# Minibinder variants against the Burkholderiales pyridoxamine 5'-phosphate oxidase Alr4036 family FMN-binding domain-containing protein

Target sequence: MALEPPSTAADIRHRIWTELQRATVDRHHEWRTPVLATTGLDGLPQARTVVLRAADATASQLSFFTDRRSPKVADLQAVPAAALVFWSKRLSWQLRVRVATQVHTEGPLVDKAWARVSQSAAAGDYLTPQAPGSDLNGLAVQAPGTHHLAVVNASIEHIDWLELGREGHRRARLTHDALVWLVP

Starting binder sequence: SNYVPPGVFPGHTPEESIRLYEADLAELRGERDRAAREAREDGDPEAAEAARNVQALIEQFEQSLAQARALQ

The two are predicted to dock like this:
């Protein structure tokens, strides 16, 4: 039984969250690797892809893992706000998501995340002796066996949803409990 | 009212929520079966893990579906 195209605010919200939840488990889902845009320490925009690890519709929260030494962590510690961009060719949808962020570099959330990651092929990404983006000729080396996984929780402030269509585009801004139709 | 019973999507009736869960489950079961096939045919341990993760989400949605059906 095929899904109907969403036509109401509630249908659009349901479809967004179902697809986000699918992206956390479906390795081939287009929304597994959104772009995260941050404010750099120099005040200029910075952006890169990140891997979506969790989507909690009740809390309106997304989570991703990163190396705590990475420039994106420094950015988010200085300015705890960001944007995420998701694109789906299948749905013809773009989401521009404004988020408030919390970075966790230690504690229970990190311990739980590391317990999962350390038993996976991704473990090595968080064990490297030098920080991502550092000068390859630099002398700083971290102790062997130290993991550097950080958990970034992203609380959604609003979603700018855009649907492209041959018969016309649709655009809306979604908050936790409301939808406002916008000019595409 | 802002109250939303367990198993019901905000802004939907229990009957509408049931249909949405059934559609979602059909897609998820397809993805689980694809990942399981990749694990068997390609010997891909990450595909096996993916199949298990999709199965966990299926079980979560099945619980929600059961809750929605209980409201009818």
């Amino acid at each position: 039984m095929a899904l109907e195209p969403p036509s109401t605010a509630a249908d659009i919200r349901h479809r967004i969250w179902t697809e986000l939840q699918r992206a956390t488990v479906d390795r081939h889902h287009e929304w597994r690797t959104p772009v995260l845009a941050t404010t750099g320490l120099d005040g200029l925009p910075q952006a890169r892809t990140v891997v979506l690890r969790a989507a909690d519709a009740t809390a309106s929260q997304l989570s991703f893992f990163t190396d705590r030494r990475s420039p994106k962590v420094a950015d988010l510690q200085a300015v705890p706000a960001a944007a995420l961009v998701f694109w789906s060719k299948r749905l013809s949808w773009q989401l521009r998501v404004r988020v408030a962020t919390q970075v966790h570099t230690e504690g229970p959330l990190v311990d739980k995340a590391w317990a999962r990651v350390s038993q996976s092929a991704a473990a090595g990404d968080y064990l490297t002796p030098q920080a991502p983006g550092s000068d390859l000729n630099g002398l700083a080396v971290q102790a062997p066996g130290t993991h550097h996984l950080a958990v970034v929780n992203a609380s959604i402030e609003h979603i700018d949803w855009l649907e492209l269509g041959r018969e016309g585009h649709r655009r809306a801004r979604l908050t936790h409990d409301a939808l406002v139709w916008l000019v595409p | 009212s802002n109250y939303v019973p367990p198993g019901v999507f905000p802004g939907h009736t229990p009957e509408e929520s049931i249909r949405l869960y059934e559609a979602d489950l059909a897609e998820l079961r397809g993805e689980r079966d694809r990942a399981a096939r990749e694990a068997r045919e390609d010997g891909d341990p990450e595909a096996a893990e993916a199949a298990r993760n999709v199965q966990a989400l299926i079980e979560q949605f099945e619980q929600s579906l059961a809750q929605a059906r209980a409201l009818q």

Every structure and binding outcome here is a computed prediction, and none comes from measurement.

## The helices and the N-terminal loop

The first candidate changes E to D at position 46, in binder helix 2, where the glutamate grazes target R27 and A121. The mutation is predicted to be harmless but brings no gain, so the starting design remains the parent sequence. D46 keeps both the charge and the marginal contacts.

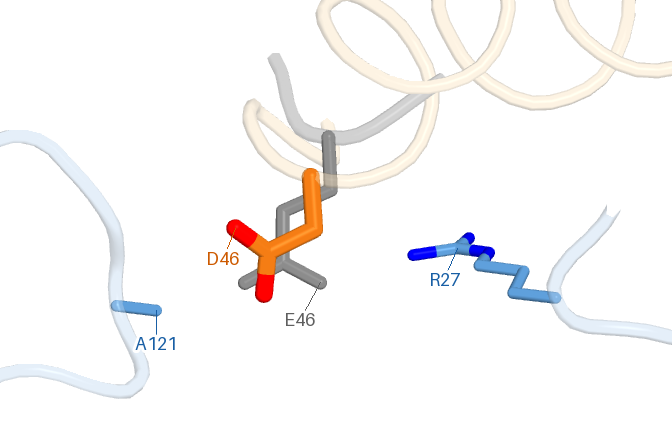
E to D at position 46, with the old side chain gray, the new one orange, and target R27 and A121 blue. Only one of the repeated predictions is pictured each time, with dashes for its possible hydrogen bonds; the text counts only contacts that most of the models share.

Next, E to S at position 38 in helix 1 accompanies L to Y at position 57 in helix 2. Binder E38 forms a salt bridge with target R27, and L57 rests against target Q21. The pair is predicted to be harmful and is dropped. No reliable pose emerges; the lost charge or the bulkier ring could be responsible.

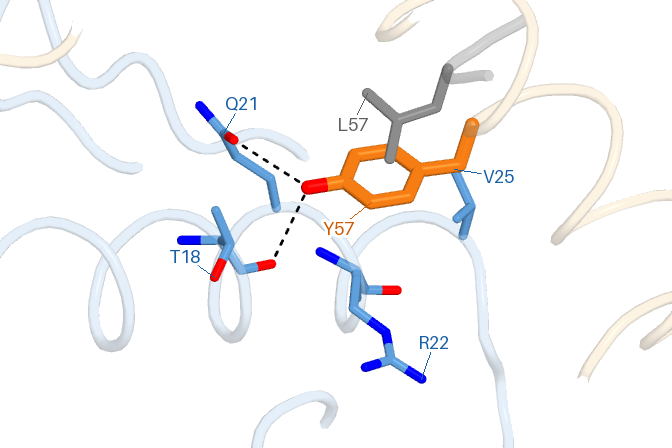
L to Y at position 57, with target T18, Q21, R22 and V25.

F to Q at position 9, in the N-terminal loop, comes with A to E at position 56 in helix 2. Binder F9 lies against target H14, while A56 has no steady partner. Predicted to be helpful, the pair enters the parent sequence. Q9 keeps the H14 contact and adds a hydrogen bond, E56 brushes target R116, and binder E46 settles against target A121. Neither mutation can be credited alone.

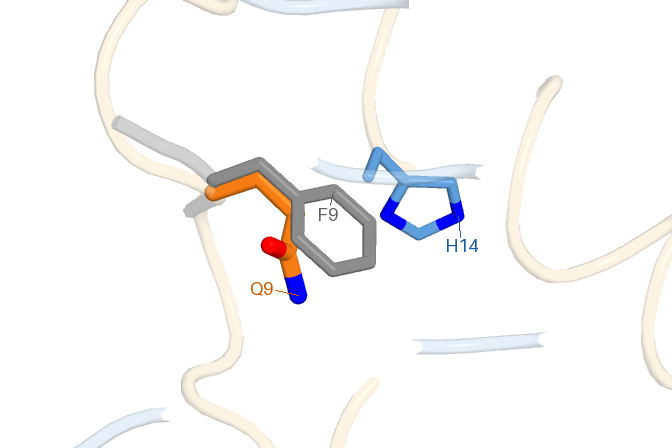
F to Q at position 9, with target H14.

P to M at position 10 replaces a loop proline that skims target A10, while E to S at position 38 again removes a partner of target R27. This candidate is predicted to be harmful and is discarded. Its placement is uncertain, but the mutation shared by two setbacks casts suspicion on the lost salt bridge.

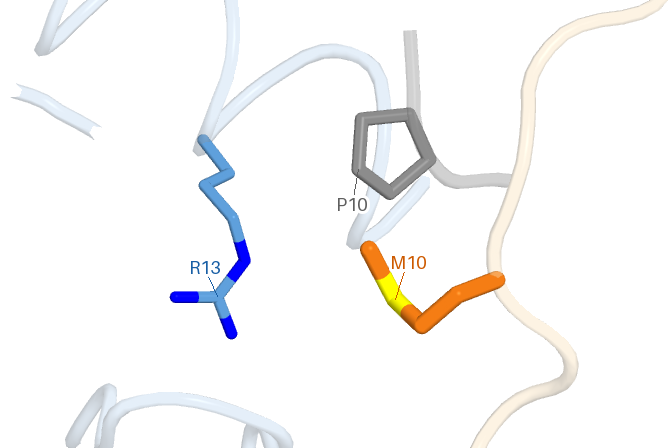
P to M at position 10, laid onto the parent's pose, with target R13.

The same proline, close to target A10, now changes alone, P to E at position 10. The mutation is predicted to be harmless, and the parent stands. Binder E10 touches the target just as lightly, suggesting that proline is not essential.

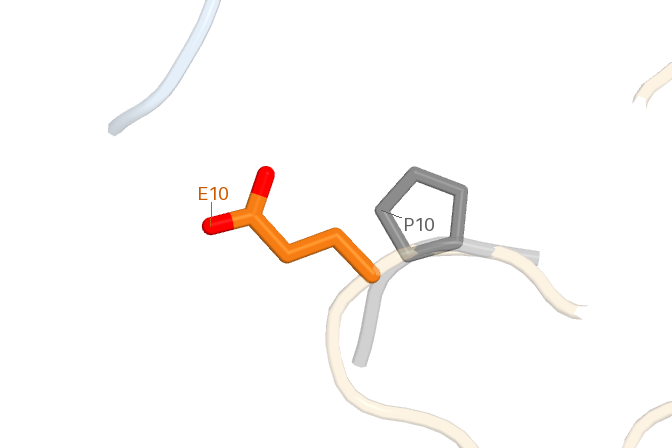
P to E at position 10, with no target residue close enough to draw.

## Helix 1 and the target surface around H14 and R27

Q to T at position 9 is combined with D to Y at position 24 in helix 1. Both original residues hydrogen-bond to target H14, and D24 also meets target T18. Together the mutations are predicted to be harmful, and neither is kept. The complex cannot be modelled with confidence; one possibility is that tyrosine crowds a site suited to a short hydrogen-bond acceptor.

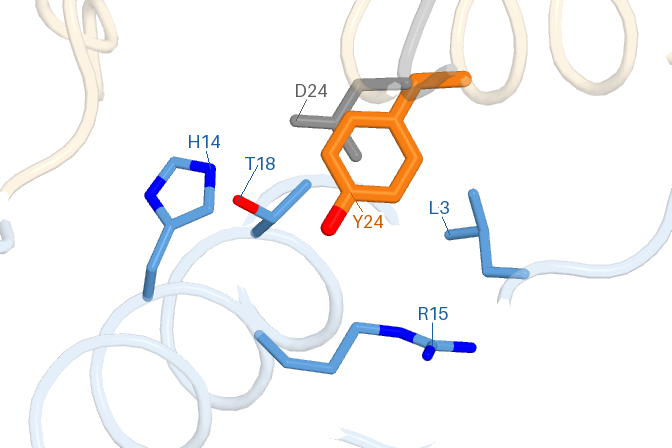
D to Y at position 24, with target L3, H14, R15 and T18.

Y to Q at position 21 removes a helix 1 ring that leans on target H14. This is predicted to be harmful, so tyrosine stays. The candidate has no dependable pose, and the ring may support either the interface or the binder's own fold.

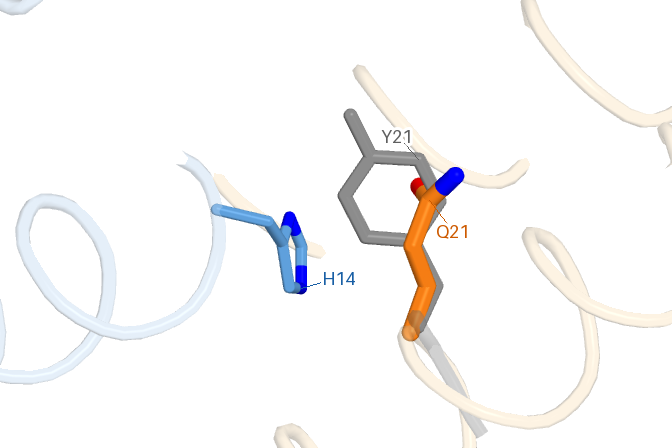
Y to Q at position 21, with target H14.

A single mutation, E to W at position 38, replaces the glutamate paired with target R27. It is predicted to be very harmful and is rejected. No convincing pose remains. Like serine, tryptophan lacks a negative charge, so all three candidates altered here point to the value of the salt bridge.

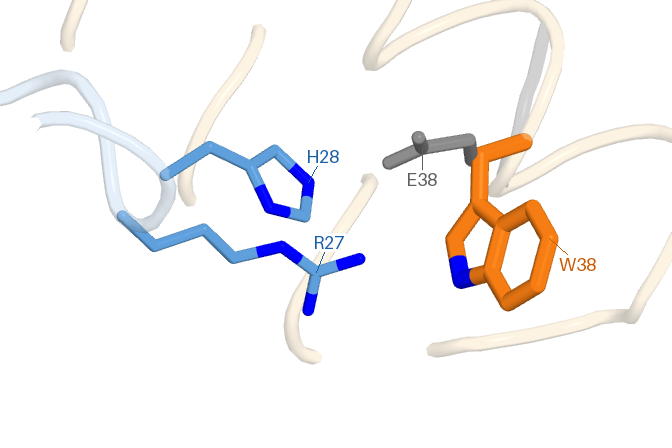
E to W at position 38, laid onto the parent's pose, with target R27 and H28.

A to I at position 23 enlarges a helix 1 residue touching target L3. The change is predicted to be harmless and is not adopted. I23 meets the same leucine, and its extra bulk apparently adds little.

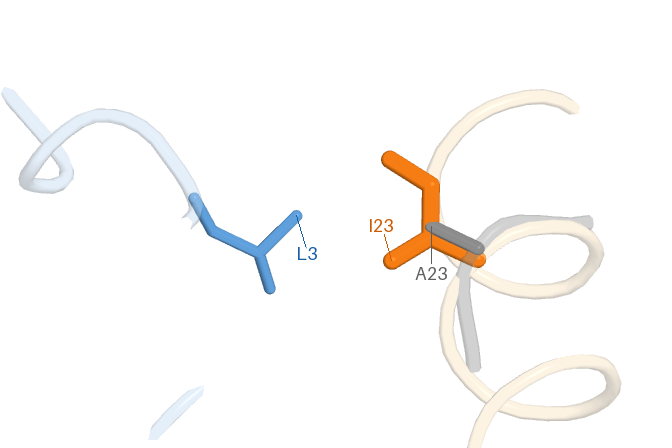
A to I at position 23, with target L3.

## The face of helix 2

A to M at position 50 is made alongside F to Y at position 61. In the parent, A50 scarcely reaches target V25 and F61 sits against target T18. The combination is predicted to be very helpful and becomes the parent sequence. M50 lies against target D26 and R27, while Y61 retains T18 and hydrogen-bonds to target Q21. Binder E27 and E31 lose their packing against target R22 and D26, respectively. Methionine's reach, tyrosine's hydroxyl or both may explain the gain.

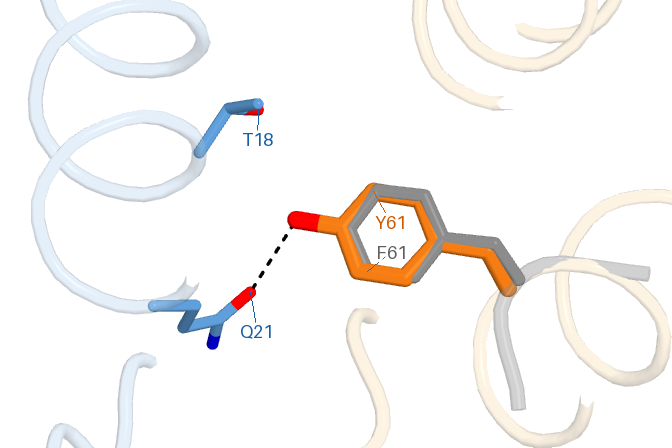
F to Y at position 61, with target T18 and Q21.

N to Y at position 53 replaces a residue that contacts target V25 and hydrogen-bonds to target R116. Predicted to be very harmful, the mutation is left out. The binder has no trustworthy placement, perhaps because a large ring cannot fit where the compact amide serves two partners.

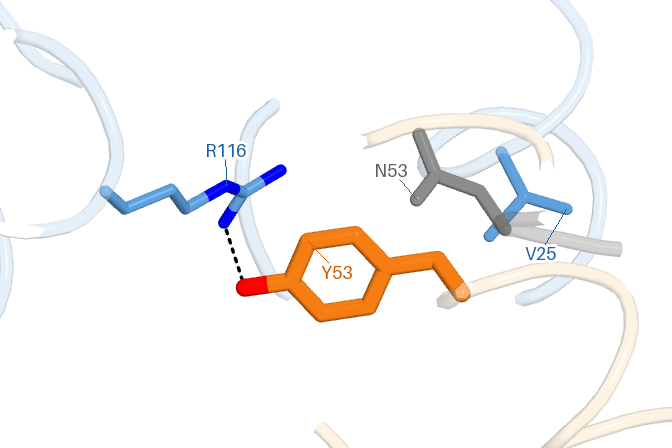
N to Y at position 53, with target V25 and R116.

## Around target A10, D11 and H14

Back in the loop, Q to I at position 9 replaces a glutamine that now rests on target H14 without a hydrogen bond. The mutation is predicted to be helpful and is carried forward. I9 keeps the H14 contact, although binder Y21 loses its own. A branched hydrophobic side chain may cover the histidine better than a flexible polar one.

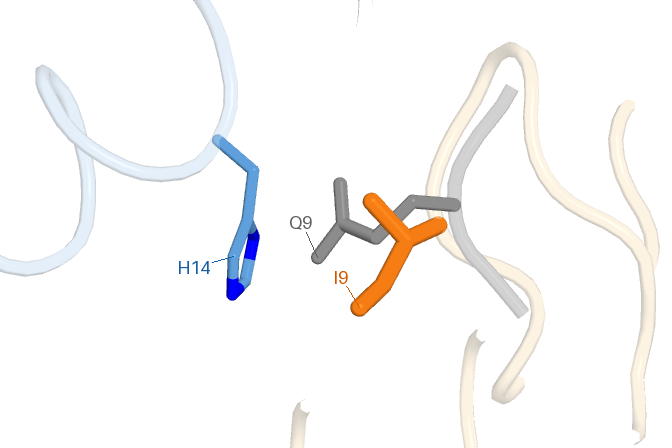
Q to I at position 9, with target H14.

G to L at position 11 alters a loop glycine that grazes target A10. It is predicted to be harmless, leaving the parent unchanged. L11 brushes target R13, binder G7 gains a backbone hydrogen bond with target L179, and binder I9 moves from target H14 to A9 and A10. The loop seems to trade contacts of similar worth.

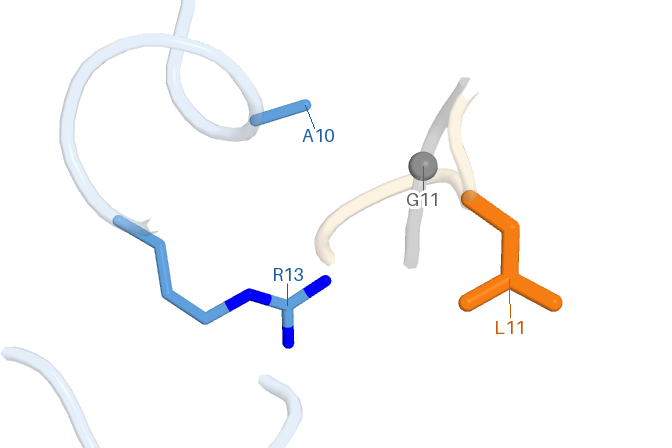
G to L at position 11, with target A10 and R13.

L to E at position 20, in helix 1, is paired with N to G at position 53. Binder L20 covers target H14, and N53 engages target V25 and R116. The candidate is predicted to be harmful and is set aside. E20 brings its negative charge near target D11, while G53 loses the hydrogen bond and hardly reaches V25. Binder L57 gains a contact with target R22, but repulsion, lost contacts or glycine's weakening of the helix may outweigh it.

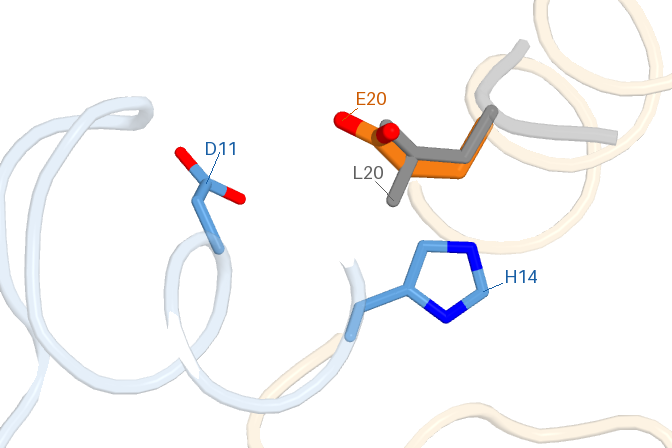
L to E at position 20, with target D11 and H14.

## Target Q21 to R27 and the region near R116

V to M at position 54 lengthens a helix 2 residue that sits against target V25. This mutation is predicted to be harmless, and the parent keeps valine. M54 reaches target D26 as well as V25, an added contact with no evident benefit.

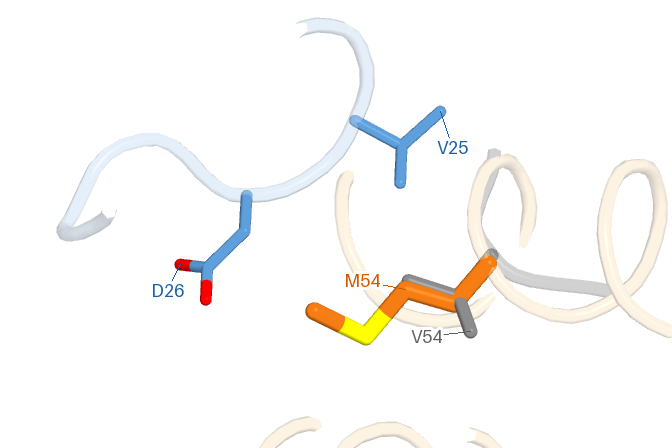
V to M at position 54, with target V25 and D26.

In helix 1, E to L at position 31 replaces a glutamate close to target D26. The change is predicted to be helpful and joins the parent sequence. L31 nestles against target R22 and D26, probably exchanging repulsion between two acids for nonpolar contact.

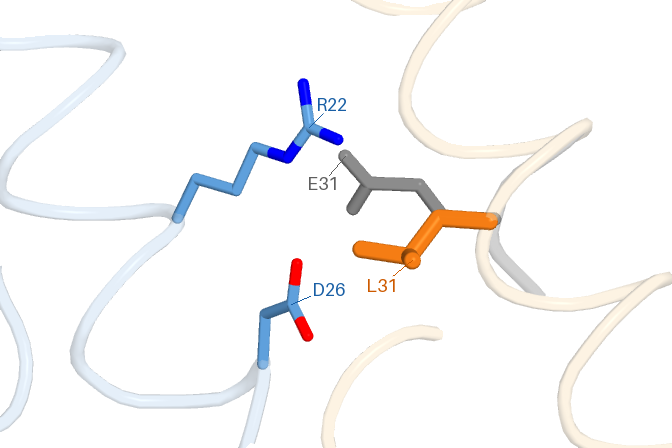
E to L at position 31, with target R22 and D26.

E to D at position 46 returns, this time with L to V at position 57. Binder E46 now forms a salt bridge with target R27, and L57 contacts target Q21. The two are predicted to be harmful and are not retained. D46 only skims target R27 and A121, and V57 meets target V25 instead of Q21. Either shortening could matter, since aspartate was tolerated earlier when there was no bridge to lose.

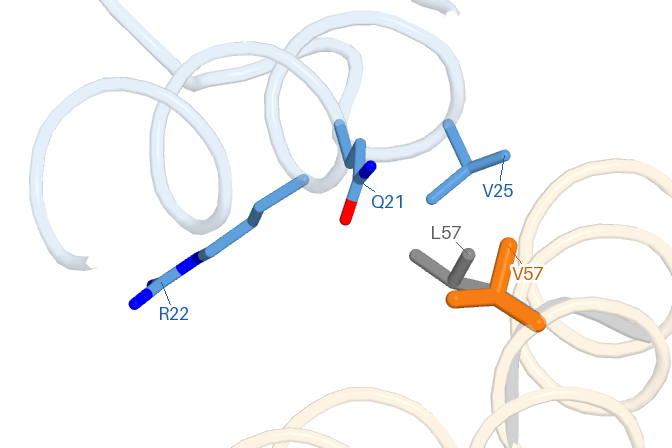
L to V at position 57, with target Q21, R22 and V25.

L to N at position 20 accompanies E to F at position 49 in helix 2. Binder L20 lies on target H14, and E49 lightly touches target S120 and A121. The pair is predicted to be very harmful, so the parent stands. N20 still meets H14 and F49 presses against target R116 and S120, but the binder shifts. Its E46 loses the salt bridge to target R27, and its N53 and E56 lose their hydrogen bond and salt bridge to target R116. The ring may disrupt this network, although its effect cannot be separated from that of N20.

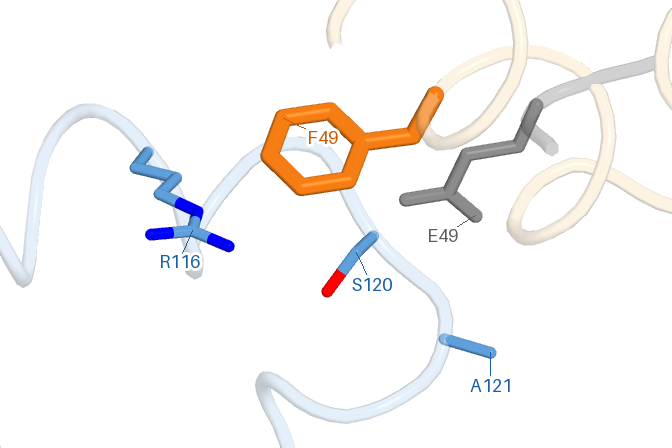
E to F at position 49, with target R116, S120 and A121.

## The interface as a whole

The best design carries I9, L31, M50, E56 and Y61. It is predicted to be far better than the start and has a confidently modelled interface.

Final binder sequence: SNYVPPGVIPGHTPEESIRLYEADLAELRGLRDRAAREAREDGDPEAAEMARNVQELIEQYEQSLAQARALQ

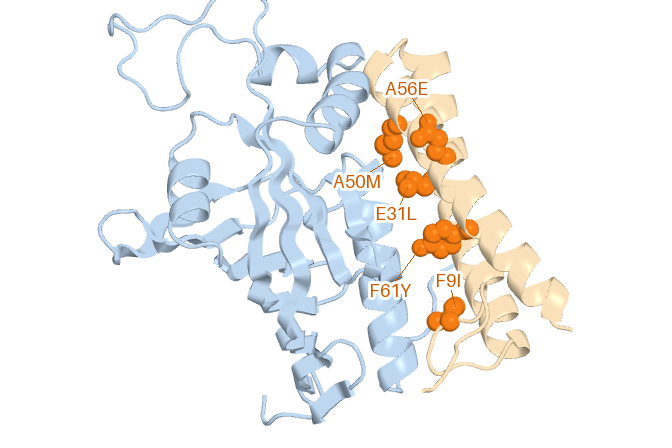
The final complex, with the target pale blue, the binder pale orange, and side chains that differ from the start as orange spheres.

The predictions favor acidic binder residues facing the target's arginines: E38, D44 and E46 at target R27, E27 at target R22, and E56 at target R116. Among these, position 38 has the strongest support. They also favor a compact amide at binder position 53, between target V25 and R116.

Around target H14, the preferred binder has hydrophobic I9 and L20 and the hydrogen-bonding D24, and it retains Y21. Along the target stretch from T18 to R27, it offers nonpolar L31, M50, V54 and L57, with Y61 supplying both a ring and a hydrogen bond. Several of these preferences rest only on paired mutations or modelled contacts.

The predictions argue against removing the charge at binder position 38 or placing a large ring at 53, and more tentatively against rings at 24 and 49. Acids facing target D26, and possibly D11, also appear unfavorable. Binder positions 10, 11, 23 and 54 each tolerate a substitution without predicted gain.